Substitutions in a nanobody against a FadR/GntR family transcriptional regulator

The nanobody covered a patch of short strands and loops on this bacterial regulator, where exposed arginines lay beside isoleucine, methionine and proline side chains. All structures and binding effects described here were computed, and none were measured.

Target sequence: MPLSAQQLAAQKNLSYVLAEKLAQRILKGEYEPGTILPGEIELGEQFGVSRTAVREAVKTLTAKGMVLPRPRIGTRVMPQSNWNFLDQELLTWWMTEENFHQVIAPPPPPPPPPPPPPPPPPP

Starting nanobody: EVQLVESGGGLVQPGGSLRLSCAASGFTFSDYDMAWFRQAPGKEREFVAESDTDGNTFYGASVVGRFTMSRDDSKNTVYLQMNSLRAEDTAVYYCAALPSEDNPELPDYWGQGTLVTVSS

Residues are numbered sequentially along each chain, without an antibody numbering scheme. All substitutions were in the nanobody, and target residues are labeled as such. Each design was built on, and compared with, the best one so far, called the template.

Asp33Gln replaced a CDR1 aspartate that formed a salt bridge with target Arg70. This design was predicted to fall far short of the template in binding. It had no reliable docked position, probably because glutamine can form hydrogen bonds but cannot offset arginine's charge.

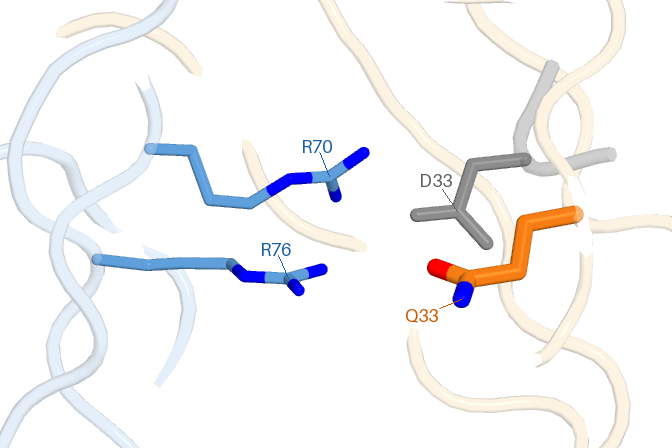
Asp33Gln near target Arg70 and Arg76, with the old side chain gray, the new one orange and target residues blue. Only one of the repeated predictions is pictured each time, with dashes for its possible hydrogen bonds; a bond that most other predictions lack is treated as absent in the text.

Asp52Leu/Phe58Tyr/Asn103Asp changed two CDR2 contacts: Asp52 paired with target Arg76, and Phe58 lay against target Gly34, Arg76 and Met78. Asn103 in CDR3 had no stable contact. Predicted binding was judged much worse. The binding mode became uncertain; leucine beside a charged group or a crowded tyrosine hydroxyl could have been responsible.

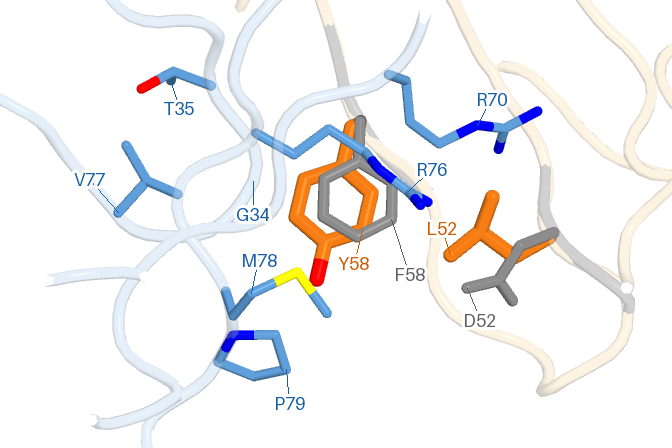
Phe58Tyr and Asp52Leu on the template's pose, near target Gly34, Arg76 and Met78.

Asp52Ser alone removed the salt bridge to target Arg76. On this prediction, binding would be about the same. The nanobody shifted and serine hydrogen-bonded to that arginine, suggesting that a small polar group could stand in for the charge.

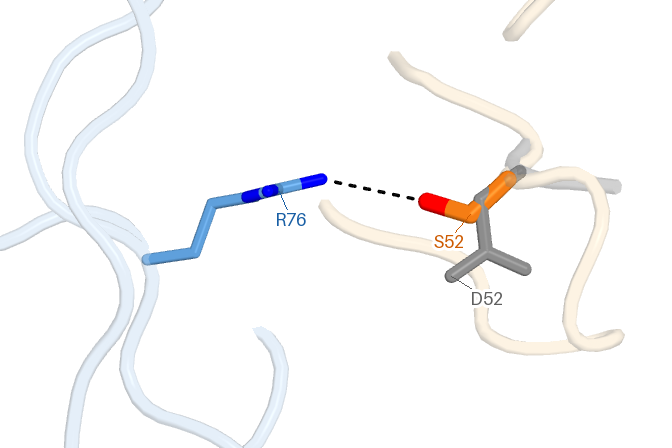
Asp52Ser beside target Arg76.

Tyr59Phe/Glu101Ala/Asp108Phe altered Tyr59, whose backbone hydrogen-bonded to that of target Gly34; Glu101, which grazed target Leu68, Arg70 and Arg76; and Asp108, which leaned on and paired with target Arg72. When modeled, the complex was greatly destabilized. No dependable arrangement emerged. Phenylalanine can keep a backbone bond, so the lost CDR3 acids were the likelier cause.

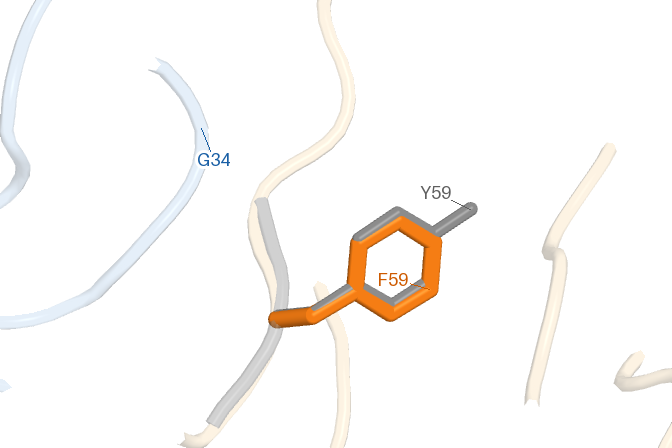
Tyr59Phe on the template's pose, near target Gly34.

Asp54Gly/Leu98Ile/Asn103Asp changed Leu98 in CDR3, which rested on target Ile73, and two residues without lasting contacts. The predicted interaction was undermined. The nanobody moved, but Ile98 still met target Ile73 and the other two stayed free, so the contacts did not explain the loss.

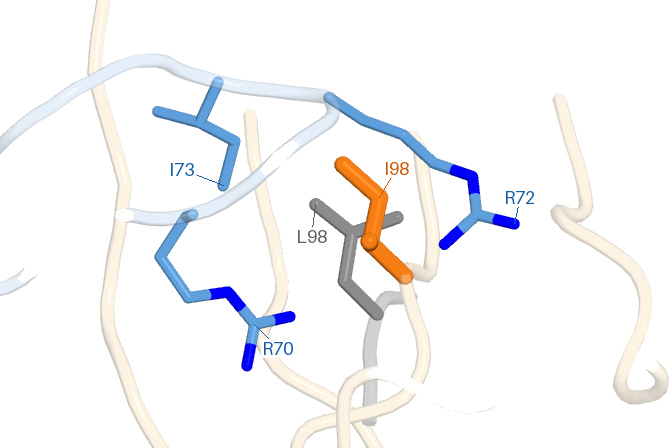
Leu98Ile near target Arg70, Arg72 and Ile73.

Asp52Asn/Phe58Tyr neutralized the partner of target Arg76 and added a hydroxyl to the ring against target Gly34, Arg76 and Met78. It likely made a far looser binder. Its placement was unresolved. Since serine had shown the charge at 52 to be dispensable, suspicion fell on the tyrosine or on asparagine's particular shape.

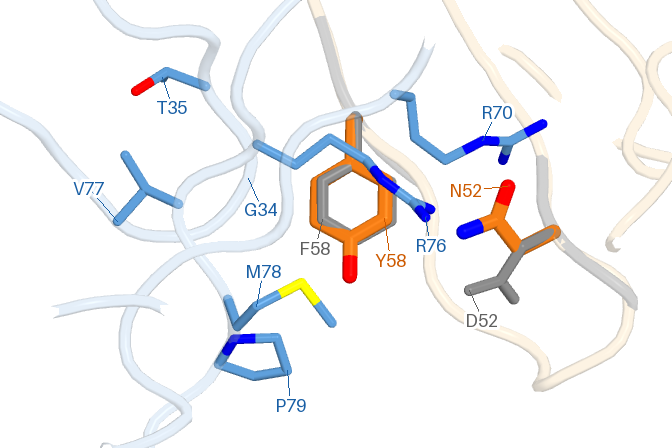
Phe58Tyr and Asp52Asn on the template's pose, near target Gly34, Arg76 and Met78.

Asp33Tyr/Glu50Leu/Asp52Arg replaced the acids facing target Arg70 and Arg76; Glu50 in CDR2 had bridged both and touched target Ile73. This design was predicted to underperform the template by a wide margin. It found no convincing fit, plausibly because it stripped away negative charge and set an arginine against arginines.

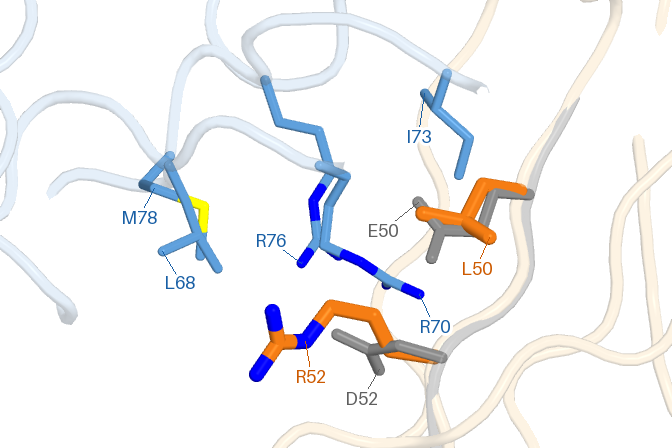
Glu50Leu and Asp52Arg on the template's pose, near target Arg70, Ile73 and Arg76.

Asp33His/Asp52Leu/Asn56Gln changed the aspartates paired with target Arg70 and Arg76, plus a CDR2 asparagine that brushed target Pro79. Computed binding was judged far worse. No contacts could be trusted, and losing the charge at 33 may have been enough.

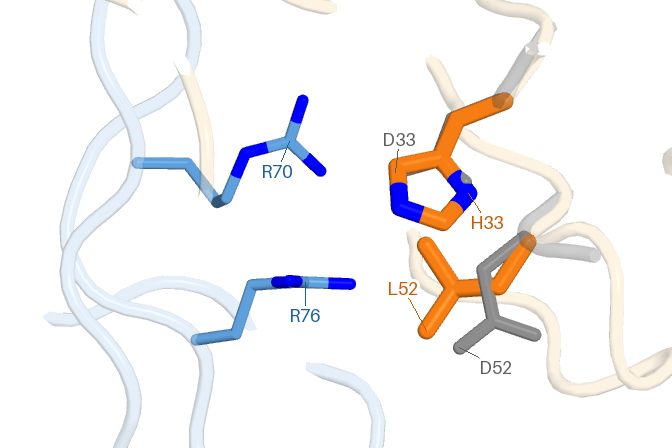
Asp52Leu and Asp33His on the template's pose, near target Arg70 and Arg76.

Thr57Val/Leu98Phe/Asp108Gly altered a glancing contact with target Gly34, the leucine on target Ile73 and the salt bridge to target Arg72. On this prediction, binding would be much weaker. Docking was uncertain, perhaps owing to the missing acid or the bulkier ring at 98.

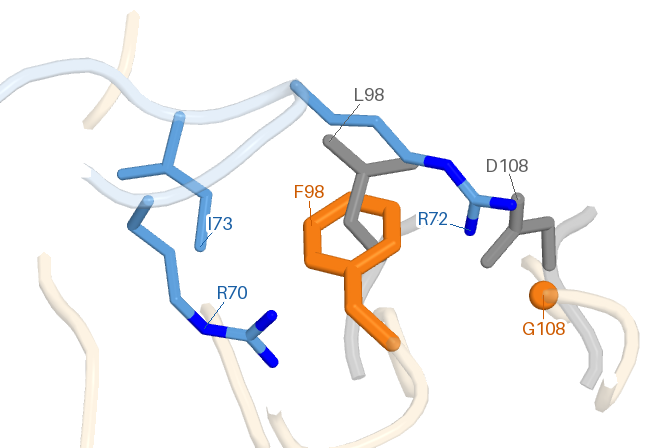
Leu98Phe and Asp108Gly near target Arg70, Arg72 and Ile73.

Asp52Ser/Asn56Leu/Glu105Gly changed the partner of target Arg76, the asparagine skimming target Pro79 and a CDR3 glutamate with no stable contact. When modeled, the complex was stabilized, and this design became the template. In a shifted pose, Ser52 hydrogen-bonded to target Arg76, Leu56 settled against target Pro79, and Gly105 stayed free. Serine alone had been neutral, so leucine meeting the nonpolar proline ring was a plausible source of the gain, though Gly105 could have contributed.

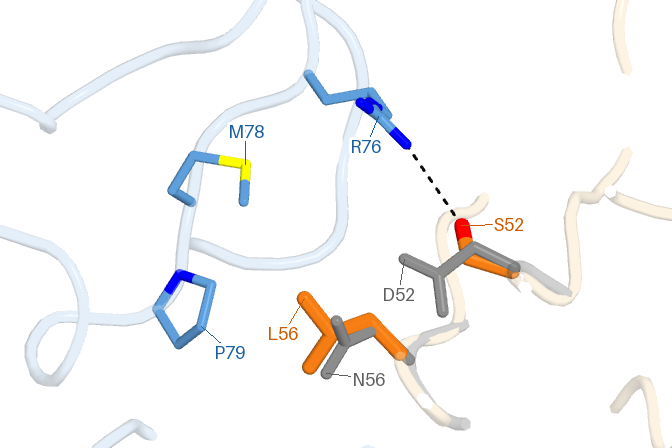
Asn56Leu and Asp52Ser near target Arg76, Met78 and Pro79, with the earlier nanobody laid onto the new pose.

Phe58Tyr/Tyr59Ile/Leu98Ile changed the ring against target Gly34, Arg76 and Met78, a residue now making backbone bonds to target Gly34 and Ile36, and the leucine now touching target Arg72 and Ile73. The predicted interaction was severely undermined. No clear binding mode remained. Tyr58 and Ile98 had each appeared in poorer designs, but neither was isolated.

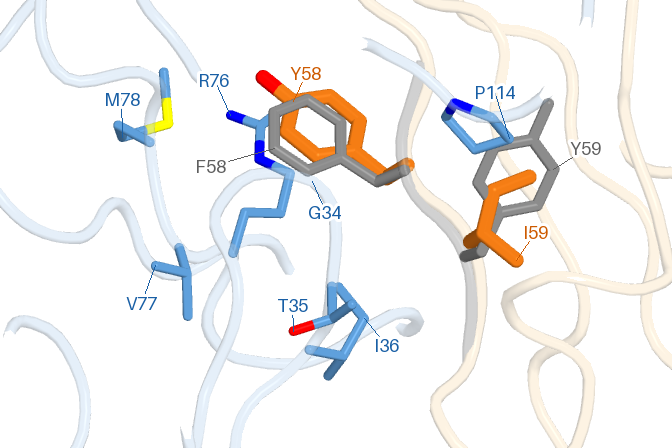
Phe58Tyr and Tyr59Ile on the template's pose, near target Gly34, Ile36, Arg76 and Met78.

Asp31Ile/Asp54Ser replaced aspartates in CDR1 and CDR2 that had no persistent target contact. It likely made a tighter binder, and both substitutions were carried forward. The nanobody shifted, yet neither new residue engaged the target, leaving the gain unexplained by their contacts.

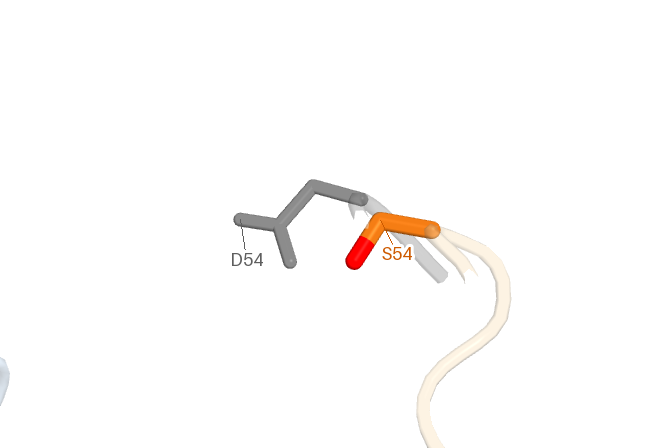
Asp54Ser, with no target residue close enough to be drawn.

Asp33Gln/Leu98Ile changed the partners of target Arg70 and Ile73. This design was predicted to bind far less well than the template. It lacked a credible pose, as Asp33Gln alone had, so the earlier gains apparently could not compensate.

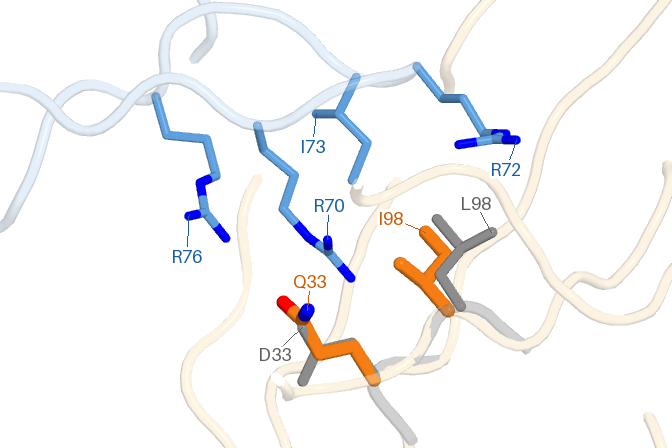
Leu98Ile and Asp33Gln on the template's pose, near target Arg70, Arg72, Ile73 and Arg76.

Pro99Trp/Asp108Glu replaced a CDR3 proline whose backbone hydrogen-bonded to target Arg70 and lengthened the acid paired with target Arg72. Predicted binding was judged much worse. The complex was poorly defined even though the charge was kept. Tryptophan may have reshaped the loop, or glutamate may have overreached.

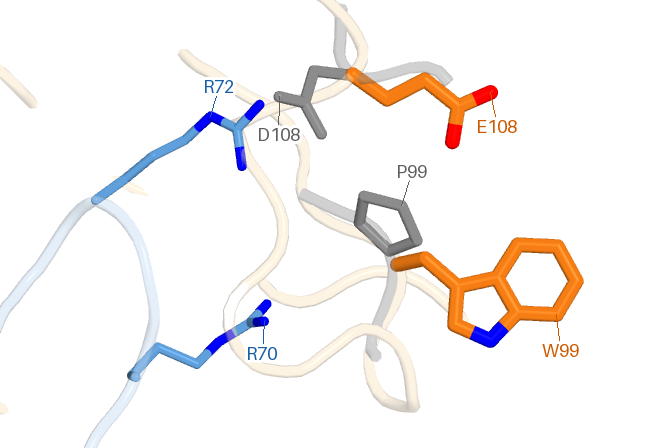
Pro99Trp and Asp108Glu on the template's pose, near target Arg70 and Arg72.

Asp33Asn swapped the acid paired with target Arg70 for an amide of nearly identical size. On this prediction, binding would be far weaker. The nanobody could not be placed reliably. With shape preserved, this was the clearest sign that the charge itself mattered.

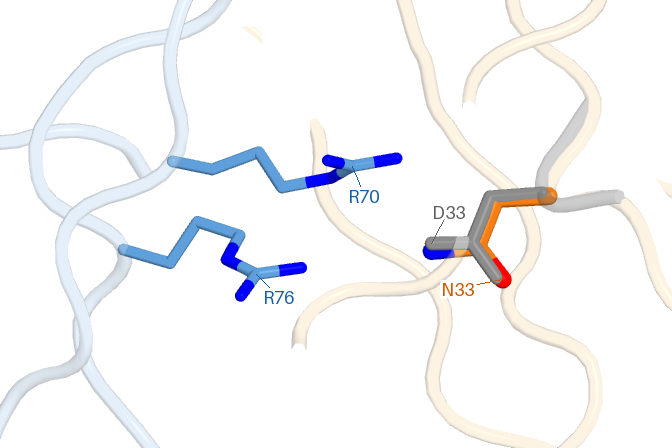
Asp33Asn on the template's pose, near target Arg70 and Arg76.

Ser52Thr added a methyl group to a serine that by now had no consistent target contact. When modeled, the complex was stabilized, making this the new template. Thr52 lightly touched target Arg76, and Asp33 now nestled against target Arg70 as well as pairing with it. The branched side chain may have steadied its neighbors while remaining small and polar.

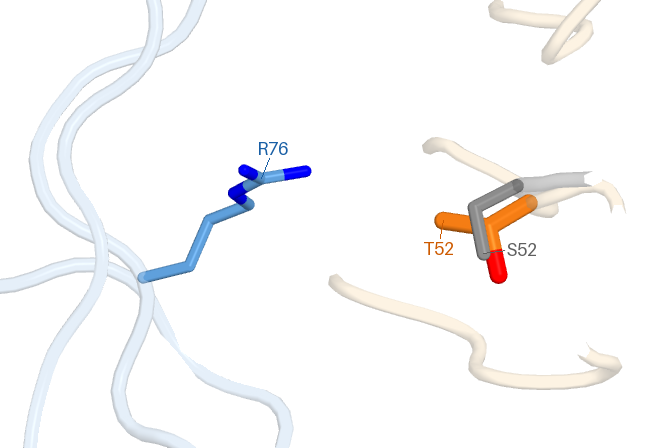
Ser52Thr beside target Arg76.

Asp33Trp/Thr57Asn changed that close partner of target Arg70 and a threonine at the edge of target Gly34. The predicted interaction was badly undermined. No trustworthy pose was found, consistent with every other replacement of Asp33.

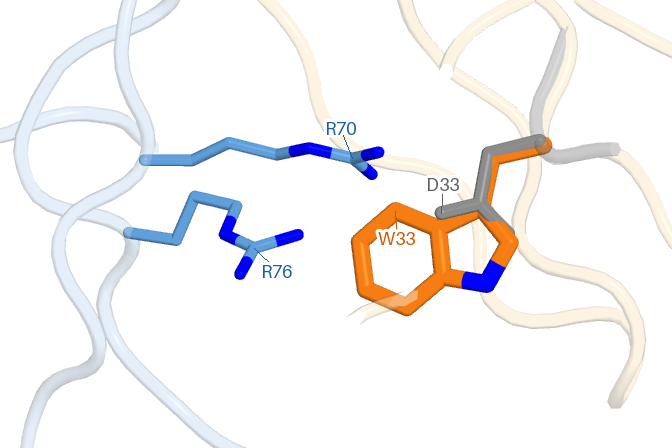
Asp33Trp on the template's pose, near target Arg70 and Arg76.

The best design overall carried Asp31Ile/Asp52Thr/Asp54Ser/Asn56Leu/Glu105Gly. It was predicted to bind far better than the starting nanobody, with a confidently modeled interface.

Final nanobody: EVQLVESGGGLVQPGGSLRLSCAASGFTFSIYDMAWFRQAPGKEREFVAESTTSGLTFYGASVVGRFTMSRDDSKNTVYLQMNSLRAEDTAVYYCAALPSEDNPGLPDYWGQGTLVTVSS

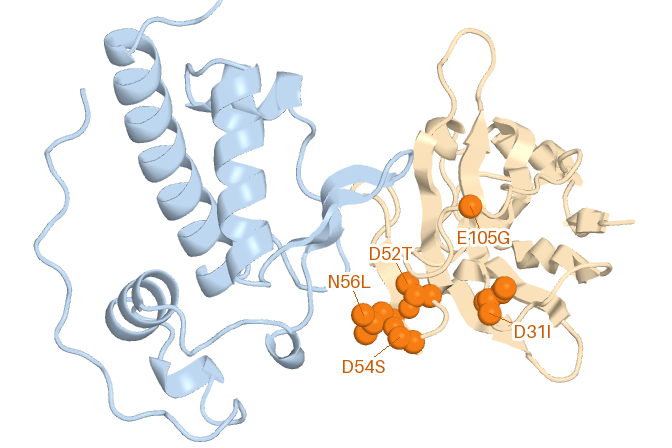
The whole final complex, with the target pale blue, the nanobody pale orange and side chains that differ from the start as orange spheres.

The predictions favored acids placed directly against the target's arginines: Asp33 at Arg70, Glu50 at Arg70 and Arg76, Glu101 at Arg76, and Asp108 at Arg72. The evidence was firmest for Asp33, as the others were changed only in combinations. Negative charge was not needed everywhere, since improved designs shed it at 31, 52, 54 and 105. Position 52 favored a small hydroxyl-bearing residue, especially threonine, and position 56 appeared to suit leucine against target Pro79.

Around these charges, the modeled interface used nonpolar side chains: Phe58 on target Gly34, Arg76 and Met78, Leu98 now on target Arg70, and the untested framework residues Phe37, Phe47 and Val64 on target Arg72, Ile36/Ile73 and Thr35, respectively. Tyr59 and Pro99 supplied backbone hydrogen bonds to target Gly34 and Arg70. Above all, the predictions argued against neutralizing Asp33. More tentatively, they disfavored tyrosine at 58, leucine, asparagine or arginine at 52, and replacing Glu50, Tyr59, Leu98, Pro99 or Asp108.